Substitutions in a nanobody against a family 2 glycosyltransferase

The surface covered by this nanobody comprised a helix, the loop after it, an exposed β-strand and part of a neighbouring helix on a glycosyltransferase family 2 protein from Enterobacteriaceae. All structures and binding outcomes here were computed, and none was measured.

Target sequence: MSETSLVSVYITTRNRPDMLDRALASLTKQTFRNFEVLICNDNSEAKYLSYYTNVIEKYNNSFNGLVYIVNENTMGACYSRNILIHQAKGEFVTGLDDDDYFFRKDLNFLFHLVS

Starting nanobody: QVQLQESGGGLEQPGGSLRLSCATSGVIGNIKSLGWYRQAPGKQRELVATFLGSRIRIYADFVEGRFTISRDNAKNTVYLQMNGLRPEDTAVYYCHAKIENYELGTEDDYWGQGTQVTVSS

Co-folded model of the target and the binder:
């Protein structure tokens, strides 16, 4: 398994843009860098829309790739993960809920476990 | 004067593929977003996929992984690869850019003429 294999990290989120911000910040601190991030906002309430936009734009240049999808109706975590996985380009795919975070070496650790 | 020229539309079977292209020219200023909208008969124009800035790709949920937006900056062209086409994808597809005018401090929207995509039922 190549050390340069792309990893796709998918994140589902609803009504918690502060928690998404925290999750993304933790990903910027990973020592393994060859990953893309995919985010599905599962029809968060309108009052959060500008906060979500600000969070997404904050990380515009922080990752190899950033995909953002907003569901028009609340569809739940399983549907949201499925649409993100269909957009993912990585050889490996892993999830991170918006209230989770990776410690600095979590992606590197996971990559070495699979190799 | 900004120009957006679409191409690549046509008639396709369900499950088929099309690749749309949008060549941009005459841009003076910073492109804030560049991508694709569509409008089906009797419906409002809706986002399909767009770049926000240089690296963020935004997709509508109905895309469901079937379409991929990409760009070639050397050719000033944005693409929409459309796979797994469905009759519901039948629409006029428009290239759209939002461009910042540094001299006026404004952001303006620009639209192409549209290209028809038809997926037979």
């Amino acid at each position: 398994m190549s050390e340069t294999s792309l990893v796709s990290v998918y994140i589902t989120t609803r009504n918690r843009p502060d928690m998404l911000d925290r999750a993304l910040a933790s990903l910027t601190k990973q020592t393994f860098r060859n990953f893309e991030v995919l985010i599905c906002n599962d029809n968060s309430e309108a009052k959060y829309l500008s906060y979500y936009t600000n969070v997404i734009e904050k990380y515009n240049n922080s990752f190899n790739g950033l995909v953002y999808i907003v569901n028009e109706n609340t569809m739940g975590a399983c549907y949201s993960r499925n649409i993100l996985i269909h957009q993912a380009k990585g050889e490996f795919v892993t999830g991170l809920d918006d209230d989770d975070y990776f410690f600095r070496k979590d992606l590197n650790f996971l990559f070495h476990l699979v190799s | 004067q900004v120009q957006l020229q679409e191409s690549g539309g046509g008639l396709e079977q369900p499950g088929g593929s099309l690749r749309l292209s949008c060549a941009t020219s005459g841009v003076i200023g910073n492109i804030k977003s560049l991508g694709w909208y569509r409008q089906a008969p009797g419906k409002q124009r809706e986002l399909v996929a767009t770049f926000l800035g240089s690296r963020i790709r935004i997709y509508a949920d109905f895309v469901e992984g079937r379409f991929t937006i990409s760009r070639d900056n050397a050719k000033n062209t944005v693409y929409l690869q459309m796979n797994g086409l469905r009759p519901e994808d039948t629409a006029v597809y428009y290239c759209h850019a939002k461009i910042e005018n540094y001299e006026l401090g404004t952001e303006d929207d620009y639209w192409g003429q549209g290209t028809q995509v038809t997926v037979s039922s």

Numbering runs sequentially along each chain, without an antibody scheme. In the starting model, the binder's CDR2 loop paired with the target strand at Leu66 and Tyr68, while framework residues reached target Asn71, Glu72, Tyr79 and Gln87. Every substitution was in the binder, and each mutant was compared with the reference, the best design up to that point.

The first mutant, p.Ile56Val, was predicted to be tolerated, with little change. Valine, also β-branched, kept isoleucine's contacts with target Ile56, Asn60 and Leu66, although neighbouring contacts shifted. The reference stayed unchanged.

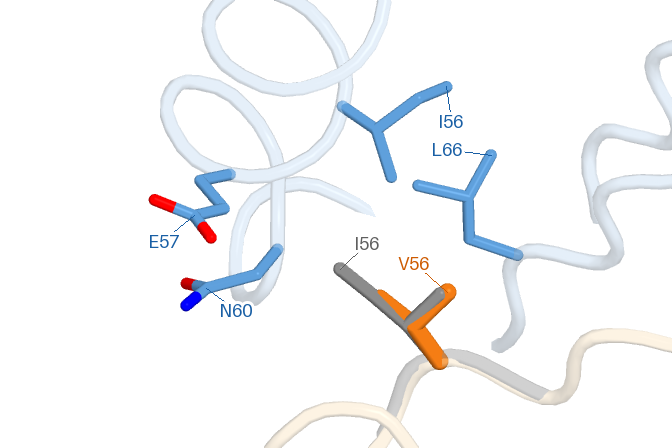
p.Ile56Val (old side chain gray, new orange) beside target Ile56, Asn60 and Leu66 (blue). In every panel, a dashed line is a polar contact in that particular model; some don't hold up in repeat predictions, and the text doesn't count them.

Together, p.Leu52Ile, p.Arg55Phe and p.Tyr59Phe were predicted to be severely damaging. Originally, Leu52 had touched target Glu57, Arg55 had hydrogen-bonded to the Phe63 backbone, and Tyr59 had rested on Val67, Ile69 and Gln87. The mutant could not be placed reliably, and no single substitution could be blamed.

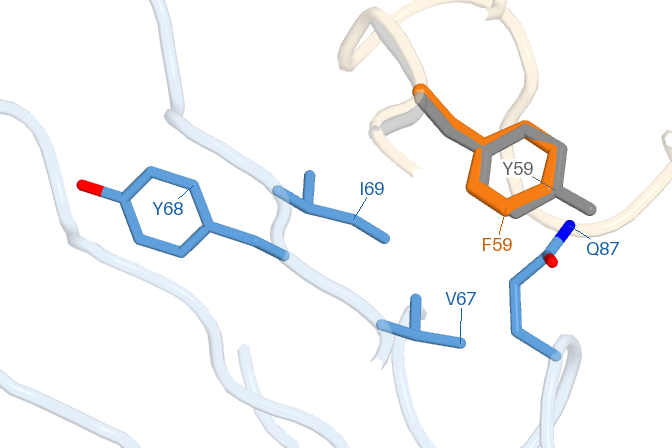
p.Tyr59Phe, overlaid on the reference pose, with target Val67, Ile69 and Gln87.

Combining p.Ser54Asn, p.Ile56Leu and p.Ile58Leu was predicted to be highly damaging. No dependable pose emerged. Ser54 had only grazed the target, whereas the isoleucines had made nonpolar contacts, Ile58 with target Tyr68. Leucine's different branching may have fitted poorly.

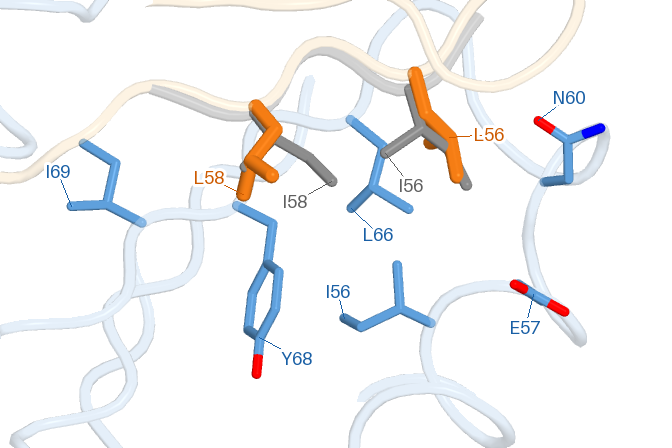
p.Ile56Leu and p.Ile58Leu, overlaid on the reference pose, with target Ile56, Leu66 and Tyr68.

On its own, p.Arg57Asn was predicted to be very damaging. Arg57 had formed backbone hydrogen bonds with target Leu66 and Tyr68, and the mutant's placement was uncertain. Asparagine favors strands less than arginine does, which may have weakened the pairing.

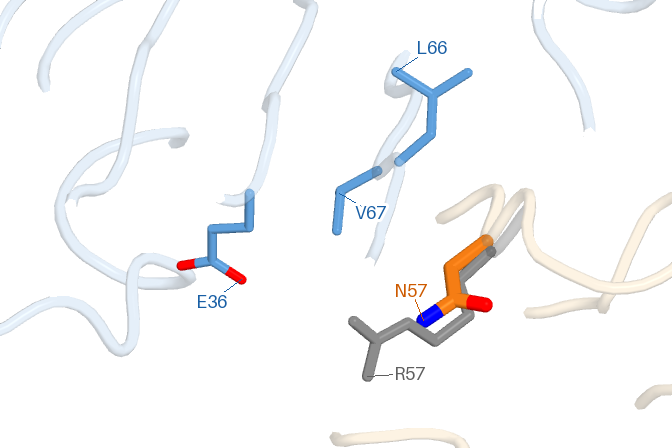
p.Arg57Asn near target Leu66 and Val67.

The pair p.Gly53Arg and p.Arg55His was predicted to be advantageous. Where glycine had made no stable contact, Arg53 formed a salt bridge with target Glu57 and lay against Asn60. His55 traded the bond to Phe63 for hydrogen bonds with Asn60 and Asn61, and binder Ser54 now bonded to Asn60. Both substitutions suited this polar patch, and both entered the reference.

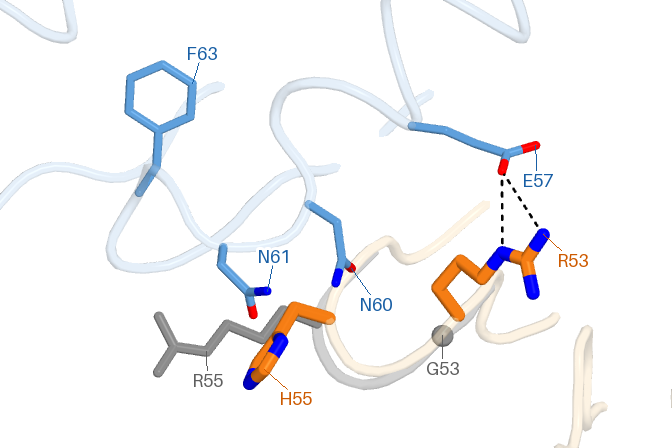
p.Gly53Arg and p.Arg55His with target Glu57, Asn60 and Asn61.

A mutant carrying p.Leu52Phe, p.Ser54Leu and p.Tyr59Val was predicted to be damaging. Phe52 added contact with target Thr53, but Leu54 lost the hydrogen bond to Asn60. Val59 kept its backbone pairing with Tyr68 while giving up tyrosine's side-chain contacts. Any of these changes might have contributed.

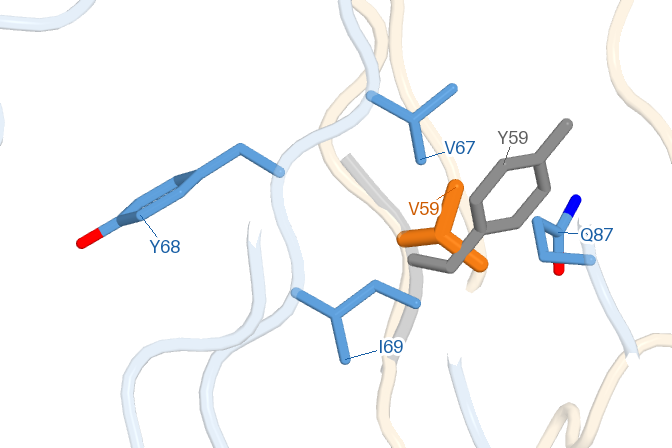
p.Tyr59Val with target Val67, Tyr68, Ile69 and Gln87.

Next came p.Leu52Arg, predicted to be severely damaging. Leucine had rested against target Glu57, so a positive charge might have seemed suitable, yet no reliable complex resulted. The site may have lacked room for a long, charged side chain.

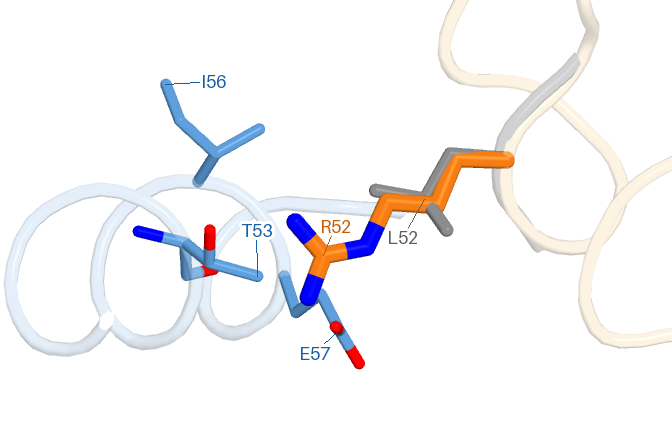
p.Leu52Arg, overlaid on the reference pose, with target Thr53, Ile56 and Glu57.

The substitution p.Arg57Val was predicted to be damaging. It preserved the backbone bonds to target Leu66 and Tyr68 and removed a positive charge near Lys89. The contacts did not explain the decline, and since valine favors strands, strand preference alone could not account for this position.

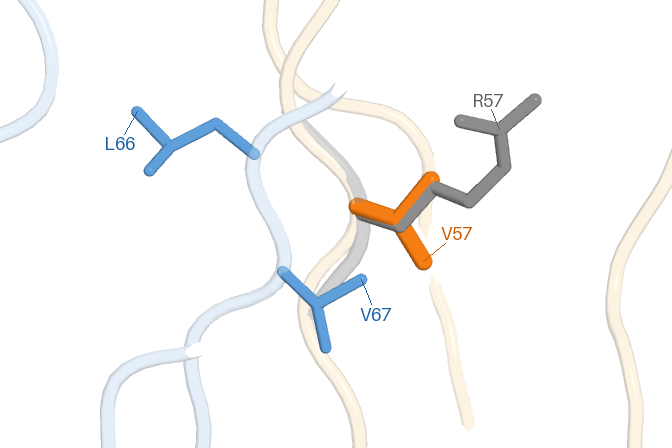
p.Arg57Val beside target Leu66 and Val67.

With p.Ile56Met, the change was predicted to be highly damaging. Isoleucine's fit against target Ile56, Asn60 and Leu66 gave way to an uncertain pose. Because valine had been tolerated, the site probably preferred a compact, β-branched side chain to a long, flexible one.

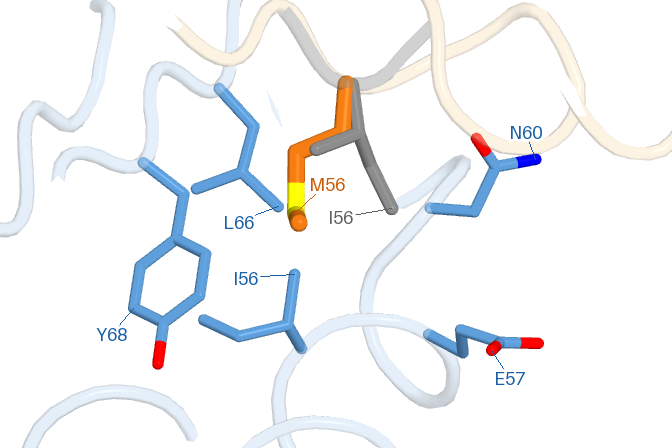
p.Ile56Met, overlaid on the reference pose, with target Ile56, Asn60 and Leu66.

By itself, p.Ser54Glu was predicted to be advantageous. Serine had hydrogen-bonded to target Asn60, and glutamate did so through its backbone. Its side chain gained no evident partner, leaving the benefit unexplained. This mutant became the reference.

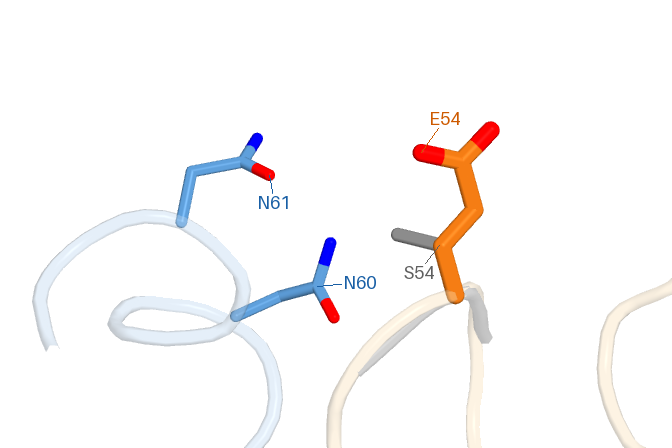
p.Ser54Glu near target Asn60 and Asn61.

Introducing p.Leu52Met with p.Tyr59Gln was predicted to be very damaging. Met52 reached target Thr53 and Ile56 as well as Glu57. Gln59 replaced the ring's contacts with a hydrogen bond to Gln87 and backbone pairing to Val70. However, binder Glu100 came near target Glu57, a possible repulsion. Added contacts did not guarantee a better prediction.

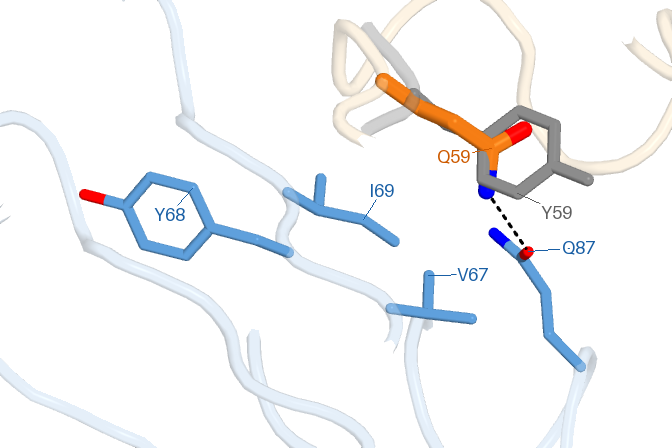
p.Tyr59Gln with target Val67, Tyr68, Ile69 and Gln87.

Tested again, now alongside Glu54, p.Leu52Arg was predicted to be severely damaging. Replacing the leucine beside target Glu57 once more left no trustworthy pose, so the new acidic neighbour offered no rescue.

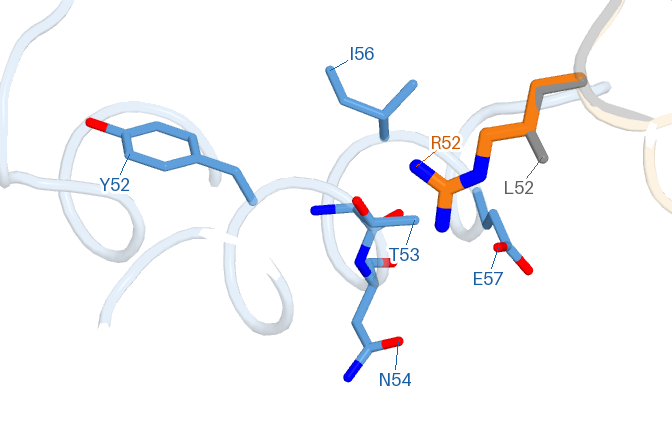
p.Leu52Arg, overlaid on the reference pose, with target Thr53, Asn54 and Glu57.

The combination of p.Lys32Arg, p.Ser33Phe and p.Tyr59Ser was predicted to be advantageous. In CDR1, Lys32 had only brushed target Glu57, whereas Arg32 formed a salt bridge with it and hydrogen-bonded to Asn54. Phe33 lightly touched Thr53, where serine had made no steady contact. Ser59 lost the ring's contacts but extended backbone pairing to Val70, and binder Asp61 gained bonds to target Val70 and Tyr79. A small side chain may have let the strands close together. All three were carried forward, their contributions unresolved.

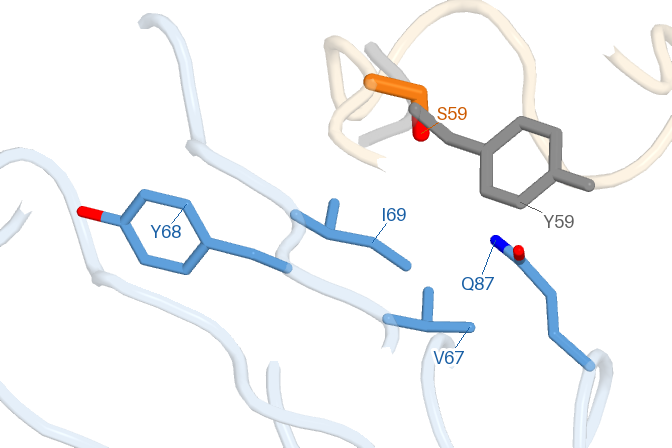
p.Tyr59Ser with target Val67, Tyr68, Ile69 and Gln87.

Pairing p.His55Tyr with p.Arg57Leu was predicted to be damaging. Tyr55 still lay against target Asn60 but lost histidine's side-chain hydrogen bonds to Asn61 and the Asn60 backbone. Leu57 kept the strand pairing and added contact with Val67. The lost polar bonds, the lost arginine or both may have been responsible.

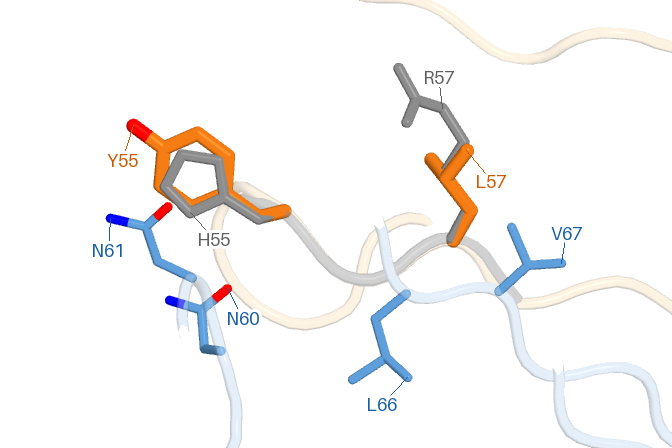
p.His55Tyr and p.Arg57Leu with target Asn60, Asn61, Leu66 and Val67.

Restoring starting residues through p.Arg53Gly and p.Ser59Tyr was predicted to be highly damaging. Gly53 lost the salt bridge with target Glu57. Tyr59 regained contact with Val67 and Gln87 but lost the pairing with Val70, and binder Asp61 let go of Val70 and Tyr79. The salt bridge, the longer pairing or both probably mattered.

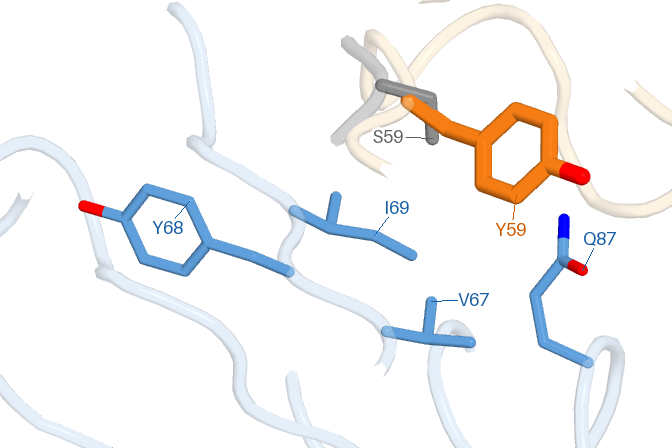
p.Ser59Tyr with target Val67, Tyr68 and Gln87.

For p.Ile58Ser, the effect was predicted to be severely damaging. Isoleucine had lain against the ring of target Tyr68, and the mutant had no reliable pose. Small, polar serine presumably could not replace that hydrophobic contact.

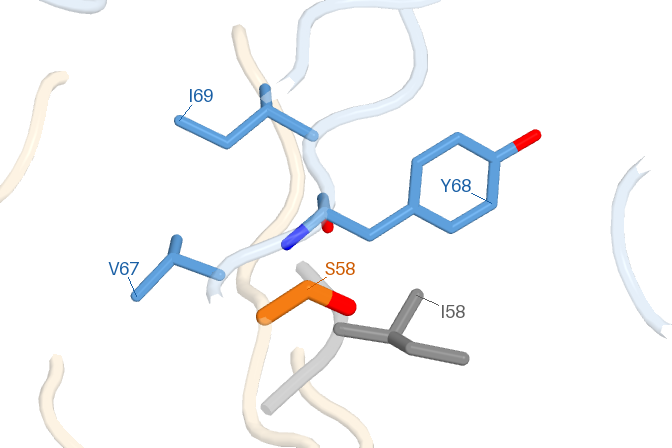
p.Ile58Ser, overlaid on the reference pose, with target Val67, Tyr68 and Ile69.

The best design overall carried p.Lys32Arg, p.Ser33Phe, p.Gly53Arg, p.Ser54Glu, p.Arg55His and p.Tyr59Ser. It was predicted to be far better than the start, with a confidently modelled interface.

Final nanobody: QVQLQESGGGLEQPGGSLRLSCATSGVIGNIRFLGWYRQAPGKQRELVATFLREHIRISADFVEGRFTISRDNAKNTVYLQMNGLRPEDTAVYYCHAKIENYELGTEDDYWGQGTQVTVSS

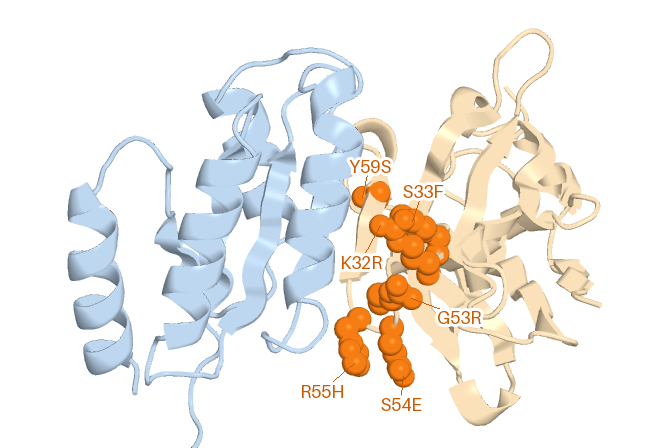
The final complex, with the target pale blue, the binder pale orange and the changed side chains as orange spheres.

Against this target, the predictions favored a binder strand, spanning positions 57 to 61, paired with target Leu66, Tyr68 and Val70. Its hydrophobic support came from a β-branched residue at binder position 56 and isoleucine at 58. Beside it, they favored binder Arg32 and Arg53 facing target Glu57, and His55 bonding to target Asn60 and Asn61. Glutamate was preferred to serine at binder position 54, and Leu52 and Arg57 were best left alone. Phe33 and Ser59, like Arg32, Arg53 and His55, were supported only in combination. The changes to avoid were arginine at 52, methionine at 56, asparagine or valine at 57, and serine at 58.